An arginine near the end of a helix gives this site its character: a long, positively charged side chain standing beside an exposed strand that mixes greasy, aromatic and acidic residues. The target is the hydrogenase maturation factor HypA from Clostridia, a protein that helps deliver nickel to hydrogenase enzymes, and the sequence used here may be only one domain of it. The binder is a nanobody. The structures below, and every gain, loss or tie in binding, are computer estimates, not laboratory measurements.

The target sequence: MHEMSLMQSIFEQLETEIKKRELTKVSAVKLAVGQLTAAVPSALEFCFEYFAKDTVCEGAELIIEEVPAKGYCHDCEQEFAIDKRFICPKCNSTNTETISGRELYIDYITVDS

The starting nanobody: EVQLVESGGGLVQPGGSLRLSCAASGFTISNYFMAWFRQAPGKEREGVSGIDGGDGTTYYADSVKGRFTISSDNAKNTVYLQMNSLRPEDTAVYYCARGRGILLKHLSVSAYEYWGKGTLVTVSS

A model of the two together, with the target as the first chain:
């Protein structure tokens, strides 16, 4: 499952921070997830509970922020909202780049609320 | 109650310097990530510099590296931003902020939960 692999990567980062700081309890984890990852929030929550079981993260809240997909058109020199085509909606140029929407990272964690 | 009070803003010529102060009350800054953000008119608030109160590690936006220095004085419960070689593009309201927890994205607005009212810095000839 796509979300399972994403969450495995997230937990590798969490485990590094937990070990580094010798944390005994994690109460919340804030994720930033880009629209272009196509991850389903409820599936991410299910995977989080699976990986958190029997760890200091068990019972922690997973907070998901969706990051919108944005592109930049090099011909128009403007940002645009990416849809399915990745084409500048103003000039139909394919000379574009993705500037947001592929994010998958931990923003912060909280311990002991 | 958590409060953050910024001071030290003002009008300065390009190439000049200012030192901003953020007096914190209601918590001990050594237990938190603290940061300075800024917001120019019509623009989004952006991270400038941060400090991990626990181990003293500092973080800087690329646009200010080498010019700005964040520091703290735990005895005064105060965070400072020394701003040197100021440019007109540094003109903004500067905000002090306290982090939500252990931050992995150190200059992300969403990682900070308490904010001061801000202090205006104007860099103009």
């Amino acid at each position: 499952m796509h979300e399972m692999s994403l969450m495995q990567s997230i937990f590798e980062q969490l485990e590094t921070e937990i070990k580094k700081r010798e944390l005994t309890k994690v109460s919340a984890v804030k994720l930033a997830v880009g629209q272009l990852t196509a991850a389903v929030p409820s599936a991410l929550e299910f995977c989080f509970e699976y990986f958190a079981k029997d760890t200091v993260c068990e019972g922690a809240e997973l907070i998901i922020e969706e990051v919108p997909a944005k592109g930049y058109c090099h011909d128009c020199e403007q940002e645009f909202a990416i849809d399915k085509r990745f084409i500048c909606p103003k000039c139909n140029s394919t000379n574009t780049e993705t500037i947001s929407g592929r994010e998958l990272y931990i923003d912060y964690i909280t311990v002991d609320s | 109650e958590v409060q953050l009070v910024e001071s030290g803003g003002g009008l300065v010529q390009p190439g000049g310097s200012l030192r901003l102060s953020c007096a914190a009350s209601g918590f001990t800054i050594s237990n938190y990530f603290m940061a300075w953000f800024r917001q120019a008119p019509g623009k989004e608030r952006e991270g400038v510099s941060g400090i991990d109160g626990g181990d003293g590690t500092t973080y800087y936006a690329d646009s200010v590296k080498g010019r700005f220095t964040i520091s703290s004085d735990n005895a005064k419960n105060t965070v400072y931003l020394q701003m040197n070689s100021l440019r007109p593009e540094d003109t903004a309201v500067y905000y002090c902020a306290r982090g939500r927890g252990i931050l992995l994205k150190h200059l992300s607005v969403s990682a900070y939960e308490y904010w001061g009212k801000g202090t205006l810095v104007t860099v103009s000839s």

Residues are numbered sequentially along each chain, not by an antibody scheme. The arginine is target Arg21, with Glu17 and Lys20 on the same helix and Leu23 just beyond. The strand runs from Tyr105 to Thr110. In the starting model, the nanobody's Asp52, in CDR2, formed a salt bridge with Arg21. Its CDR3 lay along the strand: Ile102 and Leu104 placed greasy side chains against the target while their backbones hydrogen-bonded to Ile109 and Asp107. Nearby, Arg100 and Leu103 rested on Tyr108, Lys105 sat against Tyr105 with its backbone bonded to Asp107, and Ser110 hydrogen-bonded to Asp107. Each trial below changed the running best, which at first was this starting design.

Trial 1 was Gly101 to Val, in CDR3. Following this mutation, the binder was predicted to bind the target less tightly. Gly101 had only light contact with target Ile109 and Thr110. The valine variant could not be placed reliably on the target, so its own contacts are unknown. One plausible reason is that a branched side chain is too bulky for a spot where glycine lies close to the strand. The running best stayed as it was.

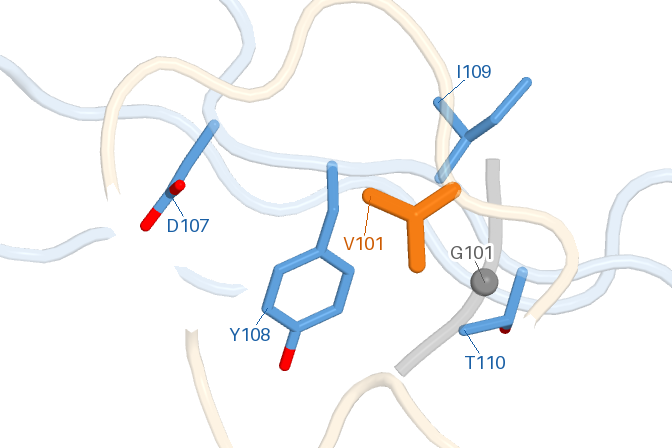
Gly101 to Val on the binder, with target residues Asp107, Tyr108, Ile109 and Thr110; the old side chain is gray, the new one orange and the target's residues blue. In every panel, a dashed line is a polar contact in that particular model; the text follows the consensus of the predictions, so the two can differ.

Let's talk about Phe33 to Gln, trial 2, in CDR1. It was predicted to hurt binding to the target. Phe33 lightly touched target Arg21, and with glutamine the model offered no dependable pose to compare. Glutamine is polar but uncharged, so it probably gave up the aromatic surface without offering the arginine an opposite charge. Phe33 was kept.

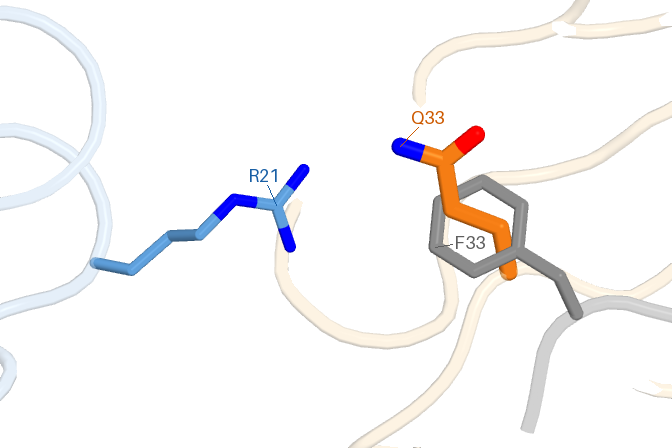
Phe33 to Gln on the binder, beside target Arg21.

Trial 3 tested the variant Asp52 to Ser on the binder, in CDR2; predicted affinity decreased relative to the running best. Asp52 had held target Arg21 through a salt bridge. Serine carries no charge and cannot make one, which likely explains the loss, although the variant's position on the target was too uncertain to show what replaced it. Asp52 stayed.

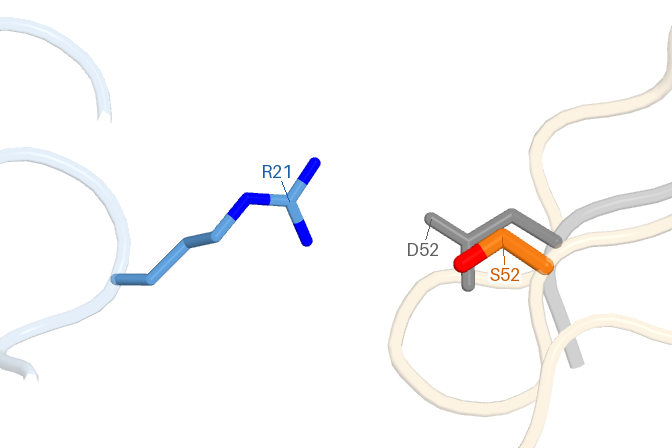
Asp52 to Ser on the binder, beside target Arg21.

Following Gly53 to Leu, trial 4, the binder was predicted to bind the target about as tightly as the running best. This CDR2 position had no steady contact with the target as glycine, and it had none as leucine. A side chain that doesn't reach the target would be expected to change little. The mutation was not carried forward.

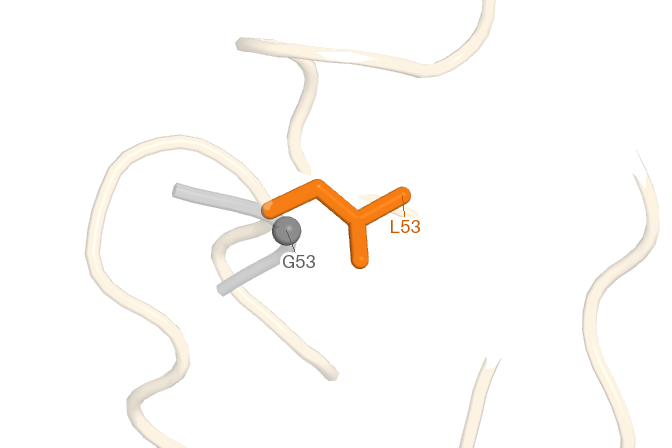
Gly53 to Leu on the binder, with no target residue close enough to be drawn.

Let's talk about Leu103 to Ala, trial 5, in CDR3. It was predicted to help binding to the target, and by a large margin. Leu103 had rested on target Tyr108. Alanine made only slight contact with Tyr108 and Asp107, while the binder's Ala111 came to lie against Tyr108. Losing greasy contact and gaining predicted affinity looks odd, but the smaller side chain may have let the loop fit the strand better. Ala103 joined the running best.

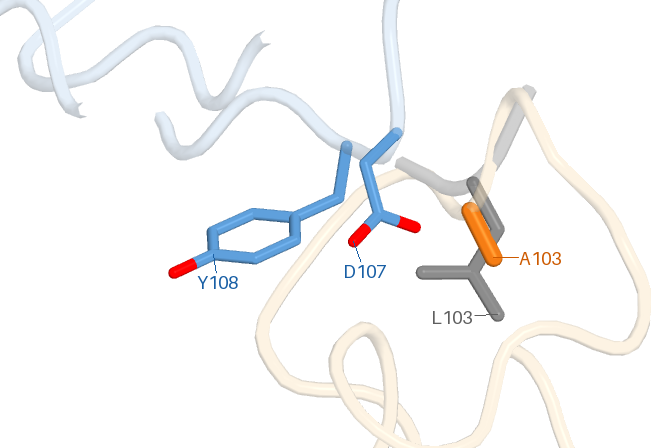
Leu103 to Ala on the binder, with target residues Asp107 and Tyr108.

Trial 6 tested the variant Asp55 to Leu on the binder, in CDR2; predicted affinity increased relative to the running best. Asp55 had made no steady contact with the target, whereas leucine settled against Lys20 and Arg21 on the helix. Both of those residues have long carbon chains beneath their charges, and leucine probably gained by covering them. Leu55 was carried forward along with Ala103.

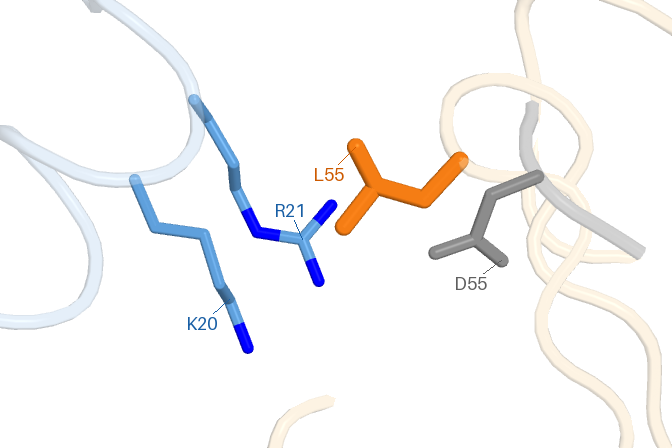
Asp55 to Leu on the binder, with target residues Lys20 and Arg21.

Trial 7 returned to Phe33 to Gln, now in the improved design. Following this mutation, the binder was predicted to bind the target far less tightly. Phe33 was now lying firmly against target Arg21, and glutamine kept only a light touch there. As before, an uncharged polar side chain seems a poor exchange for the broad aromatic ring. Phe33 remained.

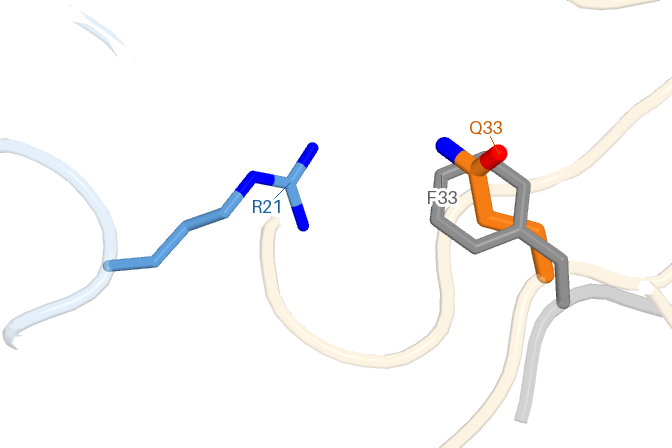
Phe33 to Gln on the binder, beside target Arg21, in the design carrying Ala103 and Leu55.

Let's talk about Leu104 to Asn, trial 8, in CDR3. It was predicted to hurt binding to the target badly. Leu104 had lain against target Glu17 and Ile106, with its backbone hydrogen-bonded to Asp107. Asparagine kept only a slight contact with Asp107. Other binder contacts shifted too: Phe33 left Arg21 and Ser108 lost its hydrogen bond to Asp107, while Asn31 met Val111 and Ala103 met Ile109. The polar side chain was probably a poor match for greasy Ile106. Leu104 was kept.

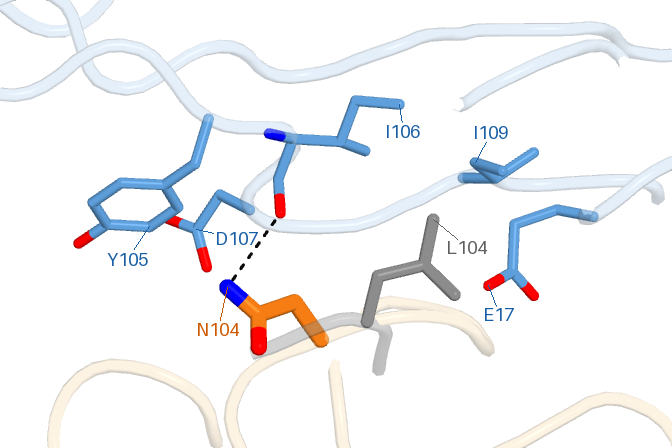
Leu104 to Asn on the binder, with target residues Glu17, Tyr105, Ile106, Asp107 and Ile109.

Trial 9 tested the variant Ile102 to Ser on the binder, in CDR3; predicted affinity decreased sharply relative to the running best. Ile102 had filled the space by target Arg21, Leu23 and Ile109, and its backbone hydrogen-bonded to Ile109. No trustworthy pose emerged for the serine variant. Serine is small and polar, so it likely could not replace the greasy contact with Leu23 and Ile109. Ile102 stayed.

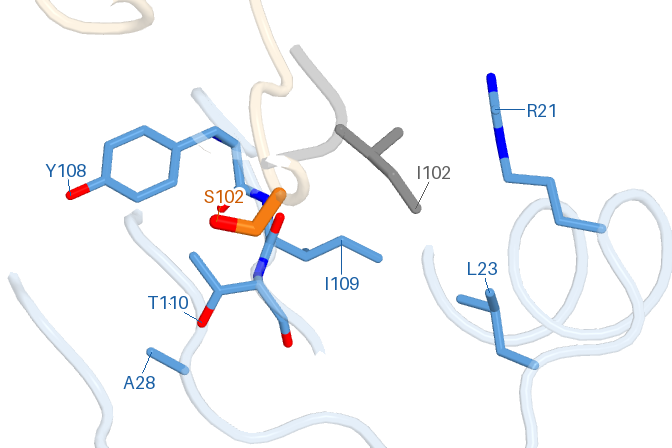
Ile102 to Ser on the binder, laid onto the earlier design's pose, with target residues Arg21, Leu23, Ala28, Tyr108, Ile109 and Thr110.

Trial 10 combined Tyr32 to Ala and Phe33 to Asp in CDR1 with Gly54 to Asp in CDR2. Following these mutations, the binder was predicted to bind the target more tightly. Position 32 had no steady target contact before or after. Phe33 had lain against target Arg21, but Asp33 made no steady contact. Gly54 had been idle, while Asp54 lay against Arg21 and formed a salt bridge with it. Leu104 also gained contact with Ile109. The new opposite charge beside Arg21 may have helped, but the trial cannot divide the credit among the three. All were carried forward.

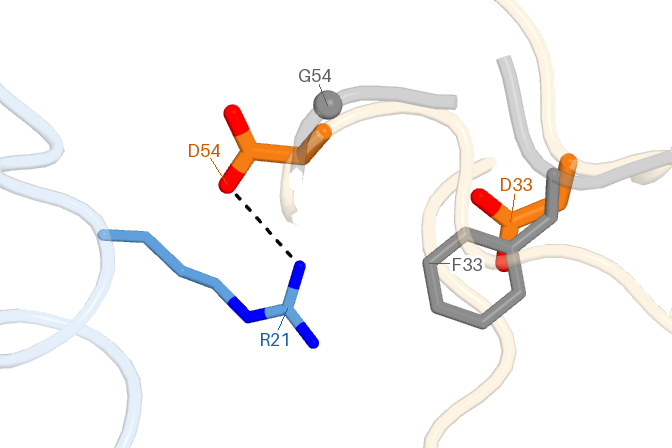
Gly54 to Asp and Phe33 to Asp on the binder, with target Arg21.

Let's talk about Leu55 to Ile, Leu104 to Phe and Ser108 to Asp, made together in trial 11. They were predicted to hurt binding to the target badly. Ile55 kept Lys20 but lost Arg21. Phe104 kept the old contacts of Leu104 and added target Gln13 and Tyr108. Asp108 replaced a hydrogen bond to target Asp107 with a like charge close by. Asp33 gained a salt bridge with Arg21, but Asp54 lost its own, and Lys105 lost its backbone bond to Asp107. Repulsion between the two aspartates is a likely contributor, though the mutations were not separated. None was kept.

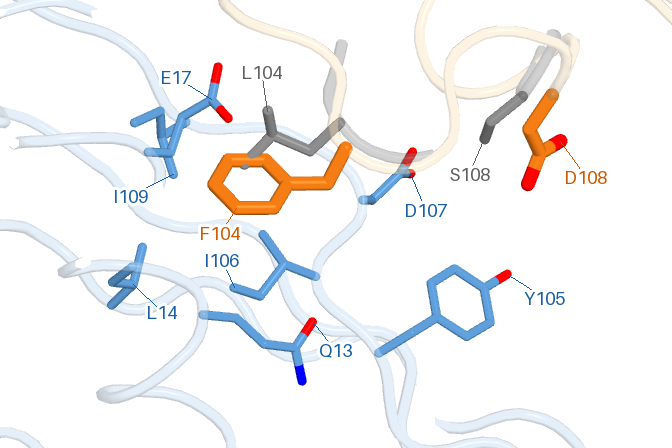
Leu104 to Phe and Ser108 to Asp on the binder, with target residues Gln13, Leu14, Glu17, Tyr105, Ile106, Asp107 and Ile109.

Trial 12 tested the variant Leu104 to Asp on the binder; predicted affinity decreased sharply relative to the running best. Leu104 now lay against target Glu17, Ile106 and Ile109, with its backbone bonded to Asp107. The aspartate variant had no reliable placement. A negative charge here would probably be unwelcome, among greasy isoleucines and near the acidic Glu17 and Asp107. Leu104 stayed.

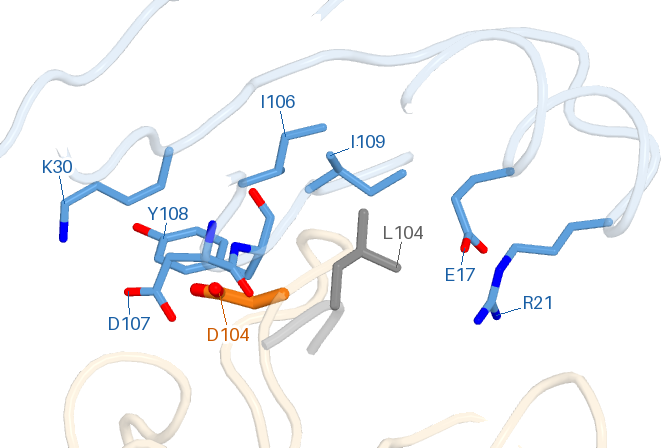
Leu104 to Asp on the binder, laid onto the earlier design's pose, with target residues Glu17, Arg21, Lys30, Ile106, Asp107, Tyr108 and Ile109.

Following Lys105 to Leu, trial 13, the binder was predicted to bind the target far less tightly. Lys105 had lain against target Tyr105 and Asp107, with its backbone bonded to Asp107. Leucine still covered Tyr105, and its backbone bonded to both Ile106 and Asp107, but its side chain no longer rested on Asp107. Losing a positive charge beside that acid is the likely cost. Lys105 was kept.

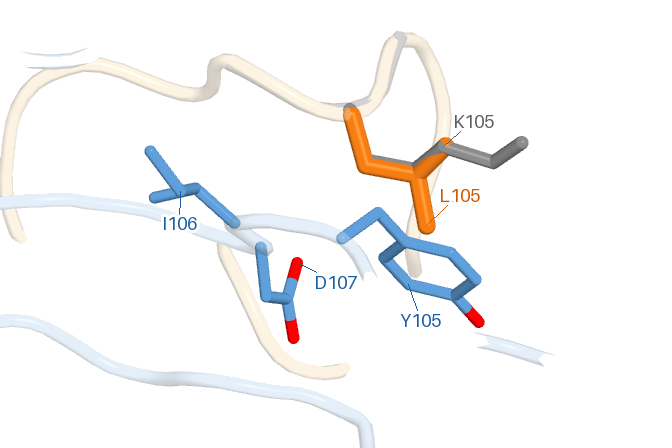
Lys105 to Leu on the binder, with target residues Tyr105, Ile106 and Asp107.

Let's talk about Ala32 to Ser, Asp54 to Gly and Leu55 to Asp, made together in trial 14. They were predicted to hurt binding to the target badly. Position 32 stayed out of contact. Gly54 only brushed target Arg21, where Asp54 had made a salt bridge. Asp55 formed a salt bridge with Lys20 but gave up leucine's contact with Arg21, and Leu104 lost Ile109. The weaker hold on Arg21 may explain the drop, though no single mutation can be blamed. All three were dropped.

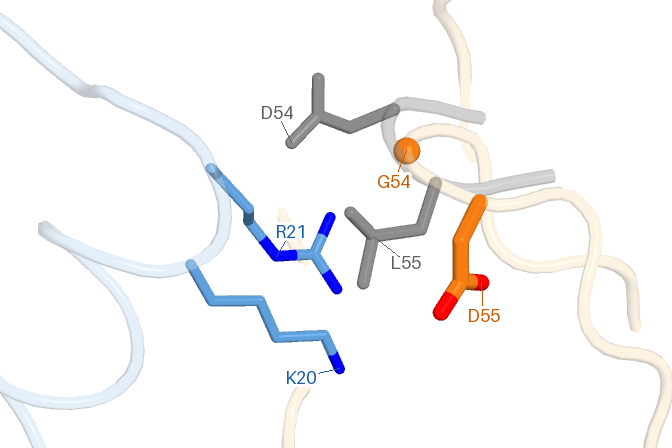
Leu55 to Asp and Asp54 to Gly on the binder, with target residues Lys20 and Arg21.

Trial 15 tested the variant Lys105 to His on the binder; predicted affinity decreased relative to the running best. Histidine kept the contacts with target Tyr105 and Asp107 and the backbone bond to Asp107. Elsewhere, Asp54 no longer lay against Arg21, though its salt bridge remained. These contacts don't fully account for the result. Histidine is mostly uncharged at neutral pH, so a weaker attraction to Asp107 is possible. Lys105 stayed.

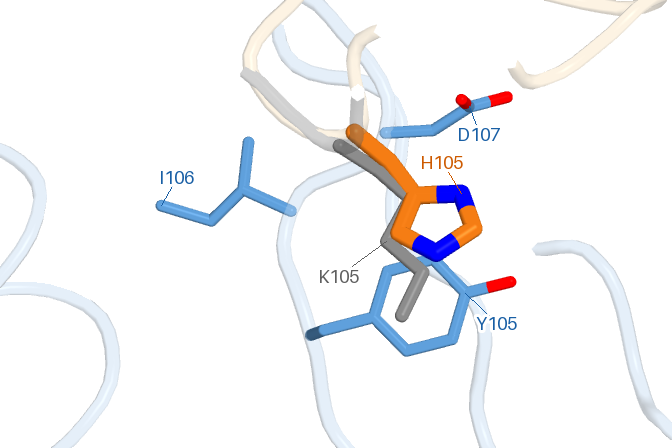
Lys105 to His on the binder, with target residues Tyr105, Ile106 and Asp107.

Following Gly101 to Trp, trial 16, the binder was predicted to bind the target far less tightly. Glycine still had its light contact with target Ile109 and Thr110, and the tryptophan variant could not be positioned with confidence. As with valine, bulk is the probable problem, and tryptophan has much more of it. Gly101 was kept.

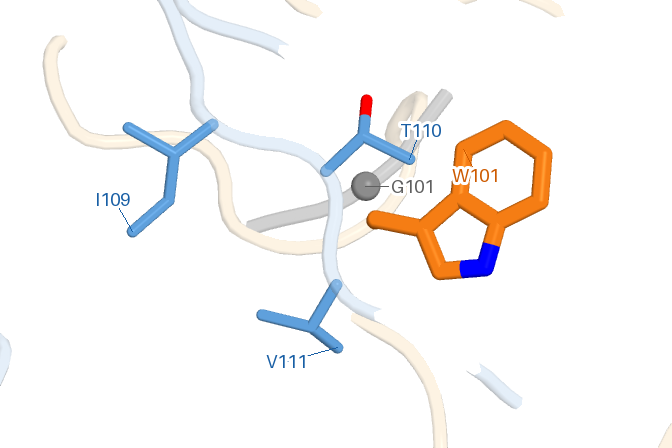
Gly101 to Trp on the binder, with target residues Ile109, Thr110 and Val111.

Let's talk about Gly101 to Pro, trial 17. It was predicted to hurt binding to the target badly. Proline kept the light contact with target Ile109 and Thr110 and added Val111, but the binder's Ala111 lost its place on Tyr108. Proline is rigid as well as larger than glycine, and the loop may not have tolerated that. Gly101 remained.

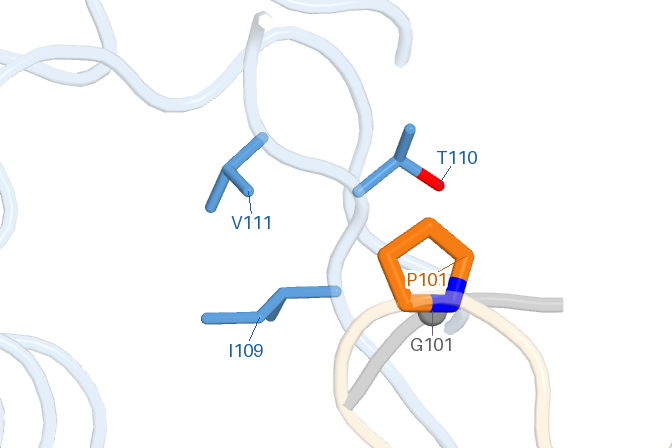
Gly101 to Pro on the binder, with target residues Ile109, Thr110 and Val111.

Trial 18 tested the variant Ala103 to His on the binder; predicted affinity decreased sharply relative to the running best. Ala103 had only slight contact with target Asp107 and Tyr108, whereas histidine lay squarely against Tyr108. Meanwhile, Asp54 lost its contact with Arg21 beyond the salt bridge, and Leu104 lost Ile109. The larger side chain may have disturbed the loop's fit, in keeping with the earlier gain from leucine to alanine. Ala103 stayed.

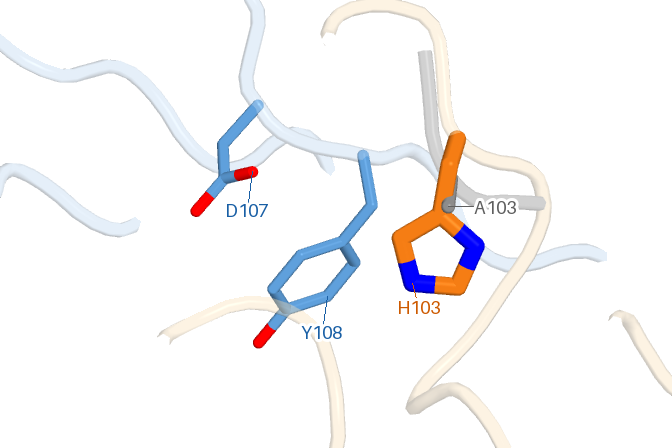
Ala103 to His on the binder, with target residues Asp107 and Tyr108.

The overall best was therefore the design from trial 10, carrying Leu103 to Ala, Asp55 to Leu, Tyr32 to Ala, Phe33 to Asp and Gly54 to Asp. It was predicted to bind far more tightly than the starting nanobody.

The final nanobody: EVQLVESGGGLVQPGGSLRLSCAASGFTISNADMAWFRQAPGKEREGVSGIDGDLGTTYYADSVKGRFTISSDNAKNTVYLQMNSLRPEDTAVYYCARGRGIALKHLSVSAYEYWGKGTLVTVSS

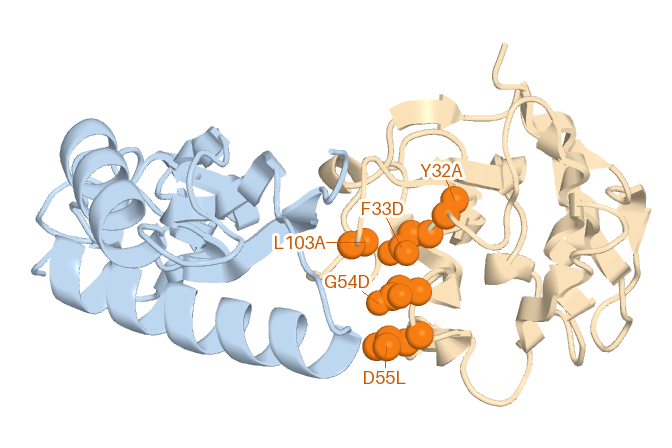
The whole final complex, with the target pale blue, the binder pale orange and the side chains that differ from the start shown as orange spheres.

What does this target want from a binder? Around target Arg21, the predictions favored negative charge. Asp52 made a salt bridge, and replacing it with serine was predicted to cost affinity. Asp54 made another, though it arrived and left only in company, so its own share is uncertain. At position 33, glutamine was predicted to be worse than phenylalanine in both designs that tried it, while aspartate was tested only as part of a favorable combination. Next door, leucine at 55 was favored over the original aspartate, apparently because it covers Lys20 and Arg21.

Along the strand, the predictions favored greasy side chains at 102 and 104: isoleucine by Leu23 and Ile109, and leucine by Ile106 and Ile109. Polar or acidic replacements there were predicted to do badly. Phenylalanine at 104 remains unresolved, since it was tried only alongside other mutations. Lysine was the best choice tested at 105, beside Tyr105 and Asp107, with both leucine and histidine predicted to be weaker.

Small residues mattered too. Position 101 favored glycine over valine, tryptophan and proline, and position 103 favored alanine over leucine and histidine, even though the larger side chains there touched Tyr108 more. More contact did not reliably mean better predicted binding. Extra negative charge near Asp107 looks risky, though at position 108 the evidence comes from a combined trial. For a new binder to this site, the predictions favor acids facing Arg21, greasy side chains along the strand, a lysine by Asp107, and very little bulk where the loop runs closest.